# Designing a minibinder against a hemoglobin-like protein

The target was a hemoglobin-like protein from Corynebacterium callunae.

Target sequence: MTVPENFYDAVGGEETFSLIVHRFYEQVRTDDILGPMYPPDDWEGAEQRLKMFLAQYWGGPSDYSEQRGHPRLRMRHAHFPIGVTAAQRWLELMDKAMQDVDITPEQHEAIWDHMLRVADMLINSNPDPHEKR

Starting binder sequence: SEALRDFRAIMIFLYIGYLVRKRSAKSEEERKRVLRSYRKIRAEILEKWKDELGVSAEEVERMADEVVREFREKYGEEQ

In silico complex, binder last:
Amino acid sequence: MTVPENFYDAVGGEETFSLIVHRFYEQVRTDDILGPMYPPDDWEGAEQRLKMFLAQYWGGPSDYSEQRGHPRLRMRHAHFPIGVTAAQRWLELMDKAMQDVDITPEQHEAIWDHMLRVADMLINSNPDPHEKR
Amino acid sequence: SEALRDFRAIMIFLYIGYLVRKRSAKSEEERKRVLRSYRKIRAEILEKWKDELGVSAEEVERMADEVVREFREKYGEEQ
Repeated sequence: MTVPENFYDAVGGEETFSLIVHRFYEQVRTDDILGPMYPPDDWEGAEQRLKMFLAQYWGGPSDYSEQRGHPRLRMRHAHFPIGVTAAQRWLELMDKAMQDVDITPEQHEAIWDHMLRVADMLINSNPDPHEKR
Repeated sequence: SEALRDFRAIMIFLYIGYLVRKRSAKSEEERKRVLRSYRKIRAEILEKWKDELGVSAEEVERMADEVVREFREKYGEEQ
């Protein structure tokens, strides 16, 4: 992964990432597989957390983390199911959310590459039998 | 065994991501870029999991290839 001078601004900053994340969660909240995985009163929070995480990664604003550092990735829902069907749906909806975004192919691939790593962090930080109850 | 389950899930997830992008790619140049990105991410993830599983780099590669092969056999995917 290449580290550009200021990738966040180059791809359109908050507007681009807000569009992607919003499109993603608009699909997720009505999805029969992914929708039930989220608390019904946390949709705005989920959207904001992902948006701010991406902004920090790509060189954007870091207000969200200033007080306590980066958001706790391990504090995501430990009950997130890990399975082929959920993984496939997550990636399909993210791919759709990233279509028709006004960015270059190289920028698109860079963002997609990071989304895979985000998914790995989300999945990899959830199941731990030592931390259950 | 829980580590192995998590490893299998991640490798399947990475492969599904590759297939999703390959299928939506609109040009041969884009398909090549997608494959290159997949290989890079896969290598980085395997380096992490090599340490987590306590195996050699060669062994974690074999384990990853086996996971993907089993997934393809179950779901009928071609290389």

Every structure and binding outcome described here was computed rather than measured.

## Helix 1 and its neighbouring helices

Round 1 introduced Ile16Phe/Arg21Ile, and the predicted affinity was sharply lowered. In helix 1 of the binder, Ile16 had packed against target Gln88 and Leu91, while Arg21 formed a salt bridge with target Asp95 and lay against Trp112. The variant had no reliable placement on the target. Either the bulkier ring or the lost charge could have been responsible.

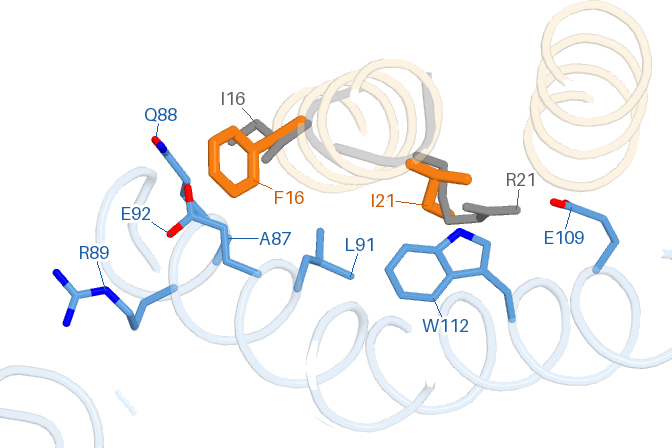
Ile16Phe/Arg21Ile overlaid on the parent pose near target Gln88, Leu91 and Trp112, with old side chains gray, new ones orange and target residues blue. Here and below, any dashes link polar atoms that lie close in one sampled model; a bond that most other predictions lack is treated as absent in the text.

Introduced in round 2, Arg33Lys/Ser37Ala/Ile41Leu left the predicted affinity about the same. In helix 2, Lys33 lost arginine's contact with target Glu109, and Ala37 gave up serine's marginal contacts. Leu41 kept target Asp113 and Leu116 and added Arg117, so gains and losses may have cancelled. The parent sequence was retained.

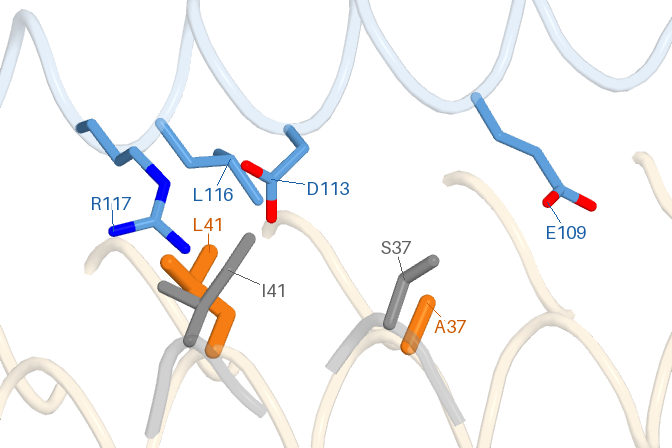
Ile41Leu and Ser37Ala with target Glu109, Asp113, Leu116 and Arg117.

In round 3, Glu2Val/Ile10Tyr/Gly17Phe severely impaired modelled binding. Binder Glu2 had lacked a steady partner, Ile10 had rested on target Asp120, and Gly17 had just grazed target Leu91, Trp112 and Leu116. No dependable complex emerged, perhaps because the aromatic rings needed more room than these sites offered.

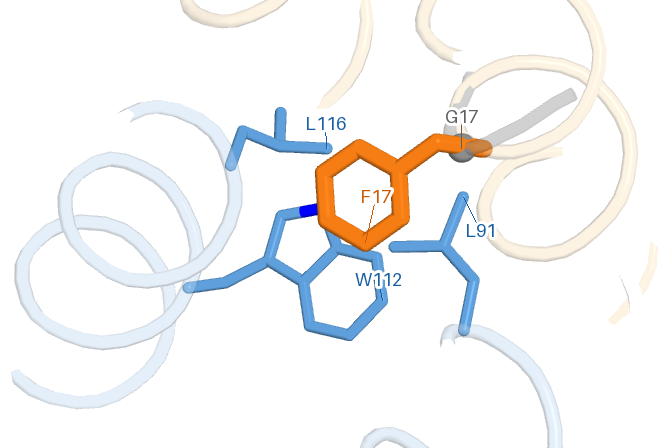
Gly17Phe overlaid on the parent pose beside target Leu91, Trp112 and Leu116.

Applied in round 4, Ile41Leu/Tyr75His favored predicted binding and was carried forward. Leu41 touched target Asp113 but no longer Leu116, and His75, in helix 3, lay on target Val84 as tyrosine had. The binder shifted, bringing its Arg33 against target Pro105. These contacts did not clearly explain the gain or assign it to either mutation.

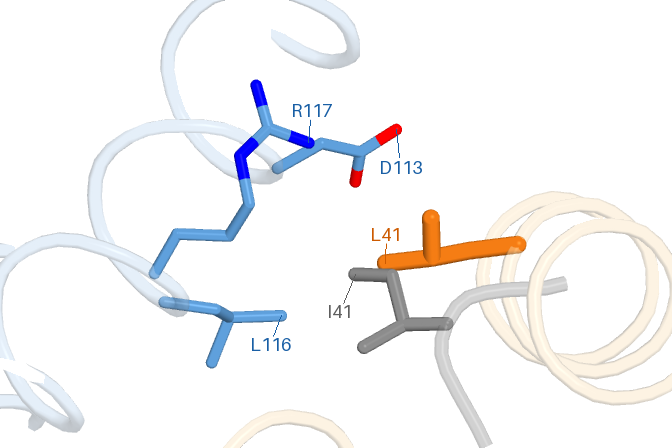
Ile41Leu with target Asp113, Leu116 and Arg117.

## The surface around target Leu91 and Trp112

The Ile16Val/Val20Asn/His75Val variant of round 5 was predicted to bind far less tightly than the parent sequence. Binder Val20 had packed against target Leu91, Glu92, Asp95 and Trp112, and a polar amide probably suited that partly hydrophobic site poorly. The valines also shortened the side chains facing target Leu91 and Val84. No convincing pose was found.

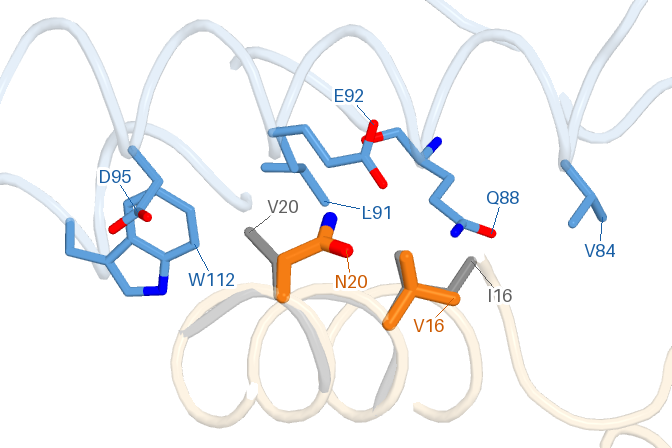
Val20Asn and Ile16Val overlaid on the parent pose near target Gln88, Leu91, Glu92 and Trp112.

With Ile16Pro/Lys26Pro in round 6, the modelled association deteriorated greatly, leaving no trustworthy pose. Lys26 had occupied a binder loop without steady target contact, whereas Ile16 had met target Gln88 and Leu91 from mid-helix. Proline cannot donate a backbone hydrogen bond, so it may have distorted helix 1 as well as removing packing.

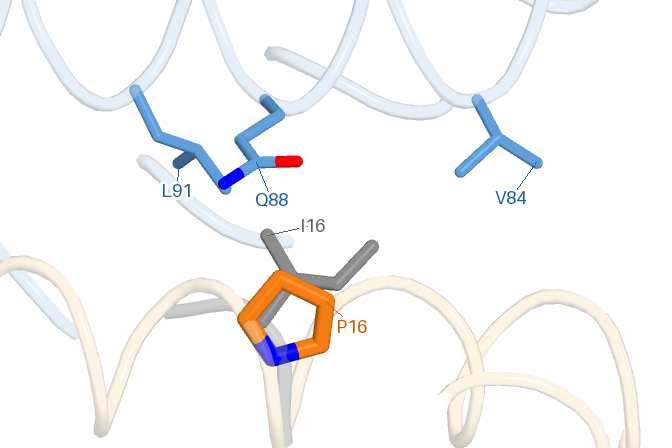
Ile16Pro with target Val84, Gln88 and Leu91.

Round 7 tested Arg21Ile/Glu78Asn, and the predicted affinity fell steeply. Binder Arg21 had been hydrogen-bonding to target His108 and packing on Trp112. In a shifted pose, isoleucine touched both but could not form the bond. Position 78 had no steady contact before or after. As in round 1, the result suggested that arginine's polar tip mattered.

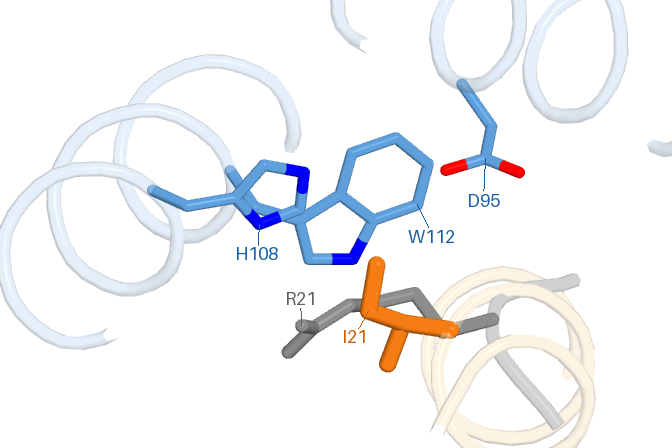
Arg21Ile with target Asp95, His108 and Trp112.

## Hydrophobic sites and their polar edges

Introduced in round 8, Phe13Arg/Ser37Met/Leu41Tyr badly compromised the computed affinity. Binder Phe13 had packed against target Ala87, Ala119 and Asp120. Arginine gained a salt bridge to Asp120 and a hydrogen bond to the target Leu116 backbone, but left both alanines. Met37 lost serine's hydrogen bond to target Glu109, while Tyr41 stayed on Asp113. The new polar bonds apparently could not offset these losses.

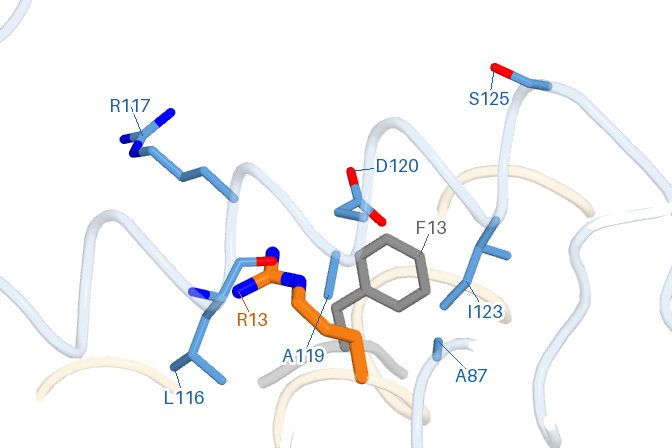
Phe13Arg with target Ala87, Leu116, Ala119 and Asp120.

Swapped into the parent sequence in round 9, Val20Gln/Arg33Lys/Leu41Ile strongly impaired predicted binding. Gln20 hydrogen-bonded to the backbone of target Leu91 but lost valine's packing on Glu92, Asp95 and Trp112. The binder moved, and its Ser24 lost a hydrogen bond to target Asp95. Lys33 traded target Pro105 for a salt bridge with Glu109, and Ile41 added target Leu116 and Arg117, yet these gains evidently did not compensate.

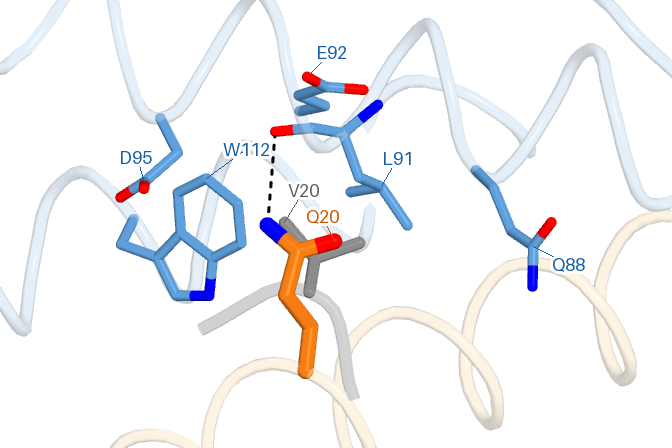
Val20Gln with target Leu91, Glu92, Asp95 and Trp112.

Applied in round 10, Phe13Leu/Ser24Phe/Leu41His heavily disfavored modelled binding, and the complex could not be placed with confidence. Leucine offered less surface than Phe13 to the target alanines, phenylalanine could not reproduce the bond from Ser24 to target Asp95, and histidine put a polar ring where Leu41 had met target Asp113. Their separate costs were unresolved.

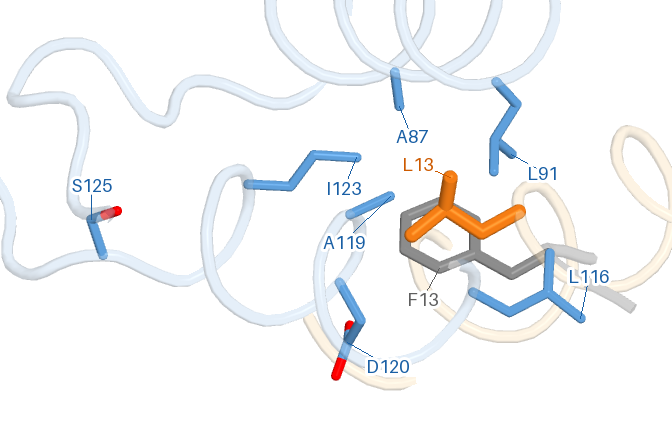
Phe13Leu with target Ala87, Leu91, Ala119 and Ile123.

In round 11, the Phe13Asp/Ser37Gly/Leu41Phe variant was expected to bind far more weakly than the parent sequence, and it had no credible pose. Aspartate put a negative charge at a largely nonpolar site beside target Asp120, a likely mismatch. Gly37 removed the hydroxyl that had bonded to target Glu109, and Phe41 added bulk opposite Asp113.

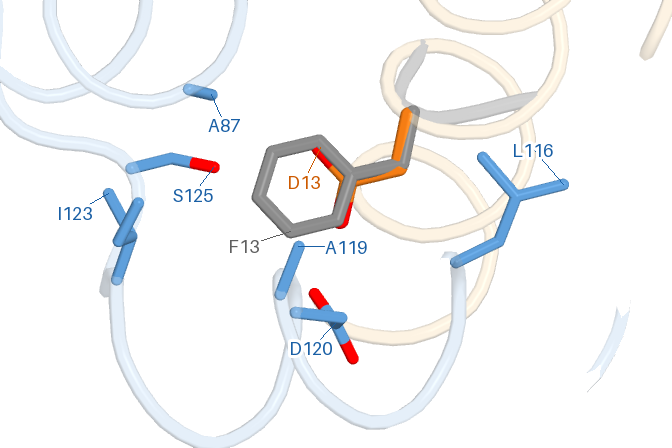
Phe13Asp overlaid on the parent pose near target Ala87, Ala119 and Asp120.

## The region around target Asp95

With Val20Lys/Ser24Thr in round 12, the predicted association worsened drastically, and no reliable pose remained. Lysine might seem suited to target Glu92 and Asp95, but Val20 had also covered target Leu91 and Trp112, which probably favored a compact nonpolar group. Threonine kept a hydroxyl, although its branching may have disturbed the bond Ser24 had made to Asp95.

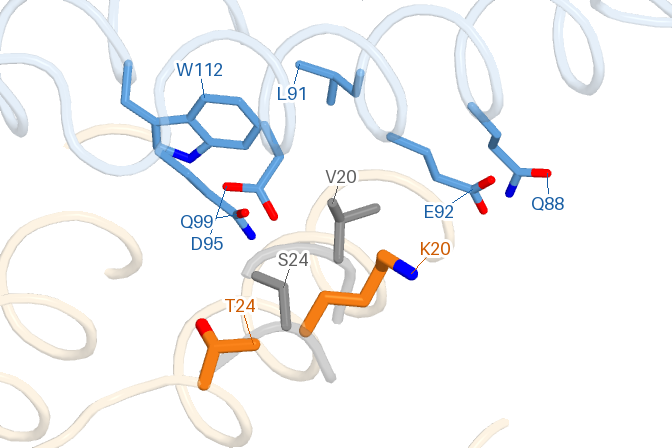
Val20Lys and Ser24Thr with target Leu91, Glu92, Asp95 and Trp112.

Round 13 combined Ile16Val/Val20Arg, and the computed affinity was again greatly lowered, with no well-defined complex. Both original side chains had packed on target Leu91, and one was now shorter, the other long and charged. Every polar replacement of binder Val20 had accompanied a large predicted loss, although none was tested alone.

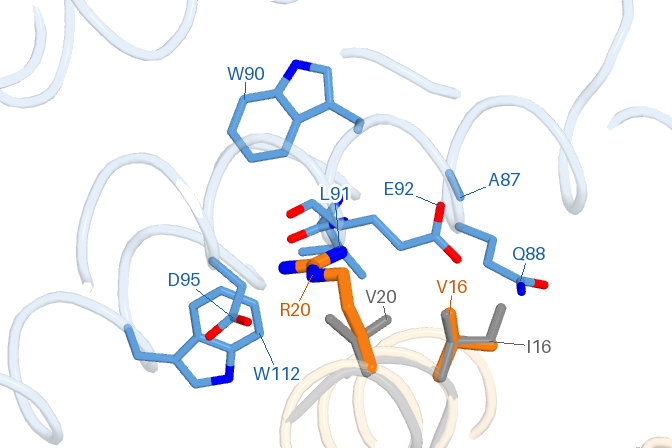
Val20Arg and Ile16Val overlaid on the parent pose near target Gln88, Leu91, Glu92 and Asp95.

## The flank near target Val84 and Ile123

Introduced in round 14, Lys40His/His75Val compromised the predicted affinity. Binder position 40 had no steady partner in either form, but Val75 lost histidine's contact with target Val84. The pose shifted, adding a salt bridge from binder Arg33 to target Glu106 while separating binder Val20 from target Leu91. A ring at position 75 may have helped to seat the binder.

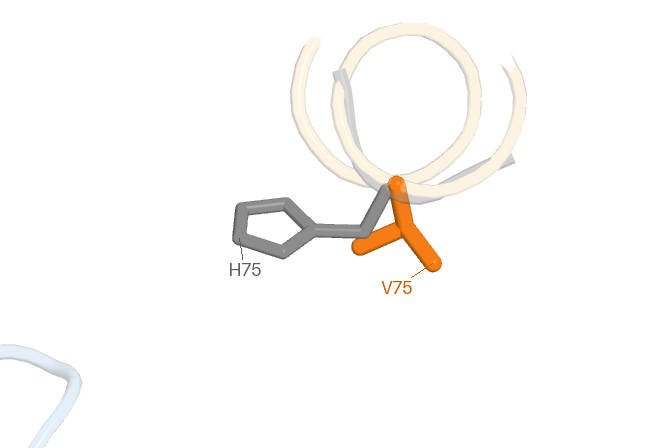
His75Val with the parent binder overlaid on the new pose and no target residue near enough to be drawn.

Swapped into the parent sequence in round 15, Ala9Tyr/Gly17Ala boosted predicted binding, and both mutations were kept. Ala9 had made no steady contact, whereas Tyr9 packed against target Phe80, Gly83, Ala87 and Ile123 and hydrogen-bonded to the Pro81 backbone. Ala17 turned glycine's glancing contacts with target Leu91, Trp112 and Leu116 into packing, so a methyl group seemed to fit where the phenyl ring of round 3 may not have. The shifted pose also paired binder Arg5 with target Asp128.

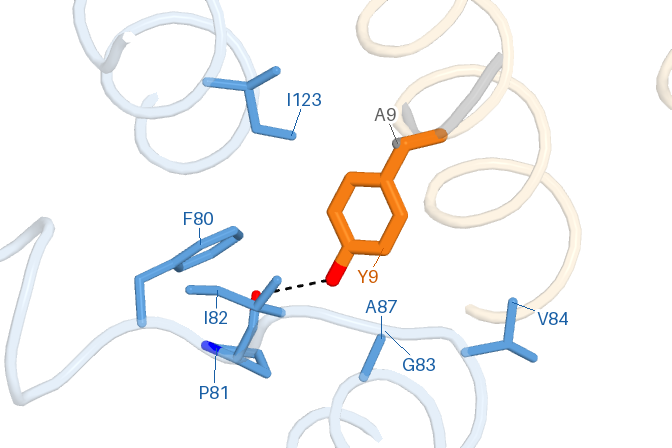
Ala9Tyr with target Phe80, Pro81, Ala87 and Ile123, the parent binder overlaid on the new pose.

Applied in round 16, Asp6Gly/Ile45Phe/Glu78Leu favored modelled binding and gave a new parent sequence. Gly6 relinquished aspartate's contact with target Ile123. In helix 2, Phe45 kept isoleucine's contact with target Asp120 and extended to Arg117, while Leu78, in the binder's tail, reached target Gln88, which glutamate had not. Broader packing on these polar side chains plausibly helped, but no mutation was isolated.

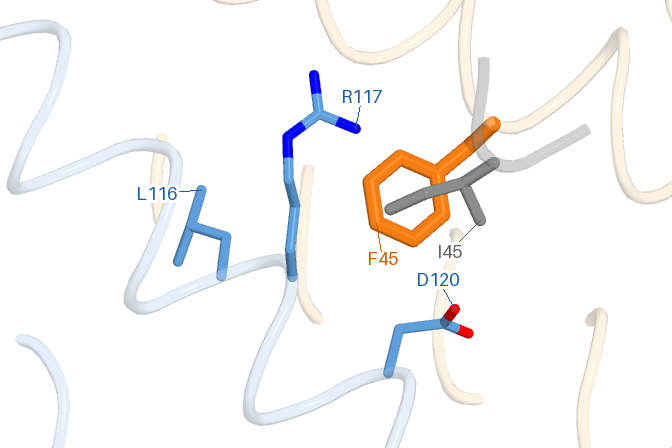
Ile45Phe with target Leu116, Arg117 and Asp120.

## Hydrogen bonds and charges at the rim

The Tyr9His/Ser37Arg variant of round 17 was predicted to bind less tightly than the parent sequence. His9 still touched target Ile123 but lost the hydrogen bond to the Pro81 backbone, probably being too short. Arg37 exchanged serine's hydrogen bonds to target Glu109 and Asp113 for a salt bridge with Asp113. The parent sequence stood.

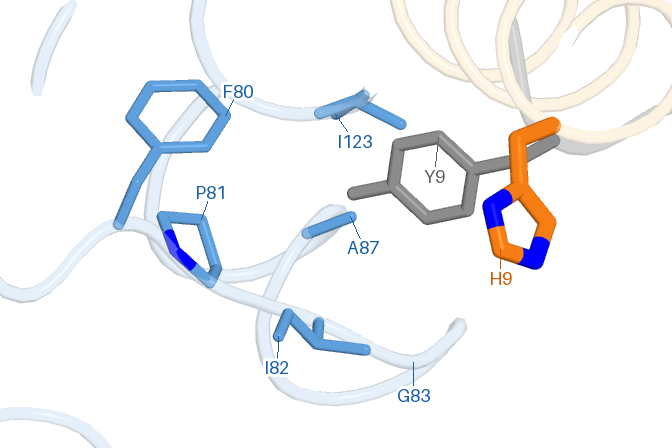
Tyr9His with target Phe80, Pro81 and Ile123.

With Arg5Glu/Asp51Lys in round 18, the modelled association seemed to hold. Glu5 lost arginine's salt bridge to target Asp128, position 51 remained without a steady partner, and binder Phe13 gained contact with target Trp90. The bridge may have been worth little, as is common for exposed ion pairs. Neither mutation was adopted.

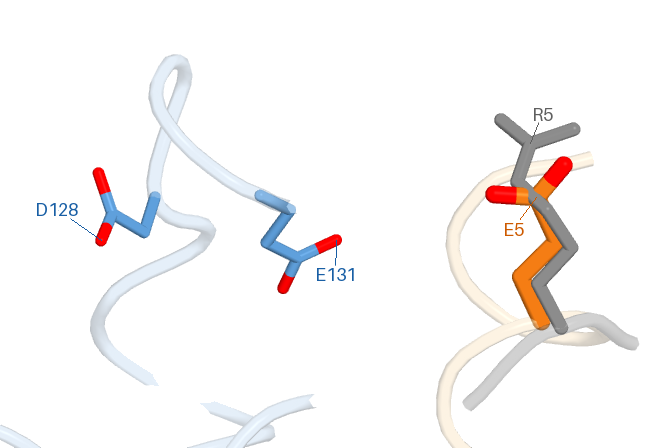
Arg5Glu with target Asp128 and Glu131.

## What the target favors

The best design came from round 16 and carried Asp6Gly/Ala9Tyr/Gly17Ala/Ile41Leu/Ile45Phe/Tyr75His/Glu78Leu. It had a confidently modelled interface and was predicted to bind far better than the starting binder.

Best binder sequence: SEALRGFRYIMIFLYIAYLVRKRSAKSEEERKRVLRSYRKLRAEFLEKWKDELGVSAEEVERMADEVVREFREKHGELQ

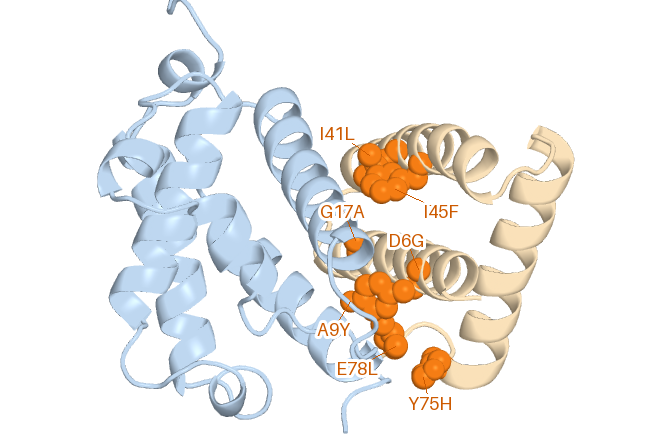
The whole complex, with the target pale blue, the binder pale orange and side chains that differ from the start as orange spheres.

Because mutations always came in groups, the preferences of individual positions were inferred. The predictions favored a nonpolar stripe on binder helix 1 surrounding target Leu91: aromatic Phe13, branched Ile16, small Ala17 and compact Val20. Beside it, they favored binder Tyr9 reaching the target Pro81 backbone, Arg21 over target Trp112 and Asp95, and small hydroxyl side chains at positions 24 and 37 for target Asp95, Glu109 and Asp113. Binder Leu41 and Phe45 supplied packing near target Arg117, while His75 and Leu78 covered target Val84 and Gln88.

The predictions argued against charged or smaller residues at binder position 13, polar ones at 20, a large ring at 17, proline within helix 1 and loss of Arg21. New salt bridges did not rescue variants that had given up central packing or existing hydrogen bonds.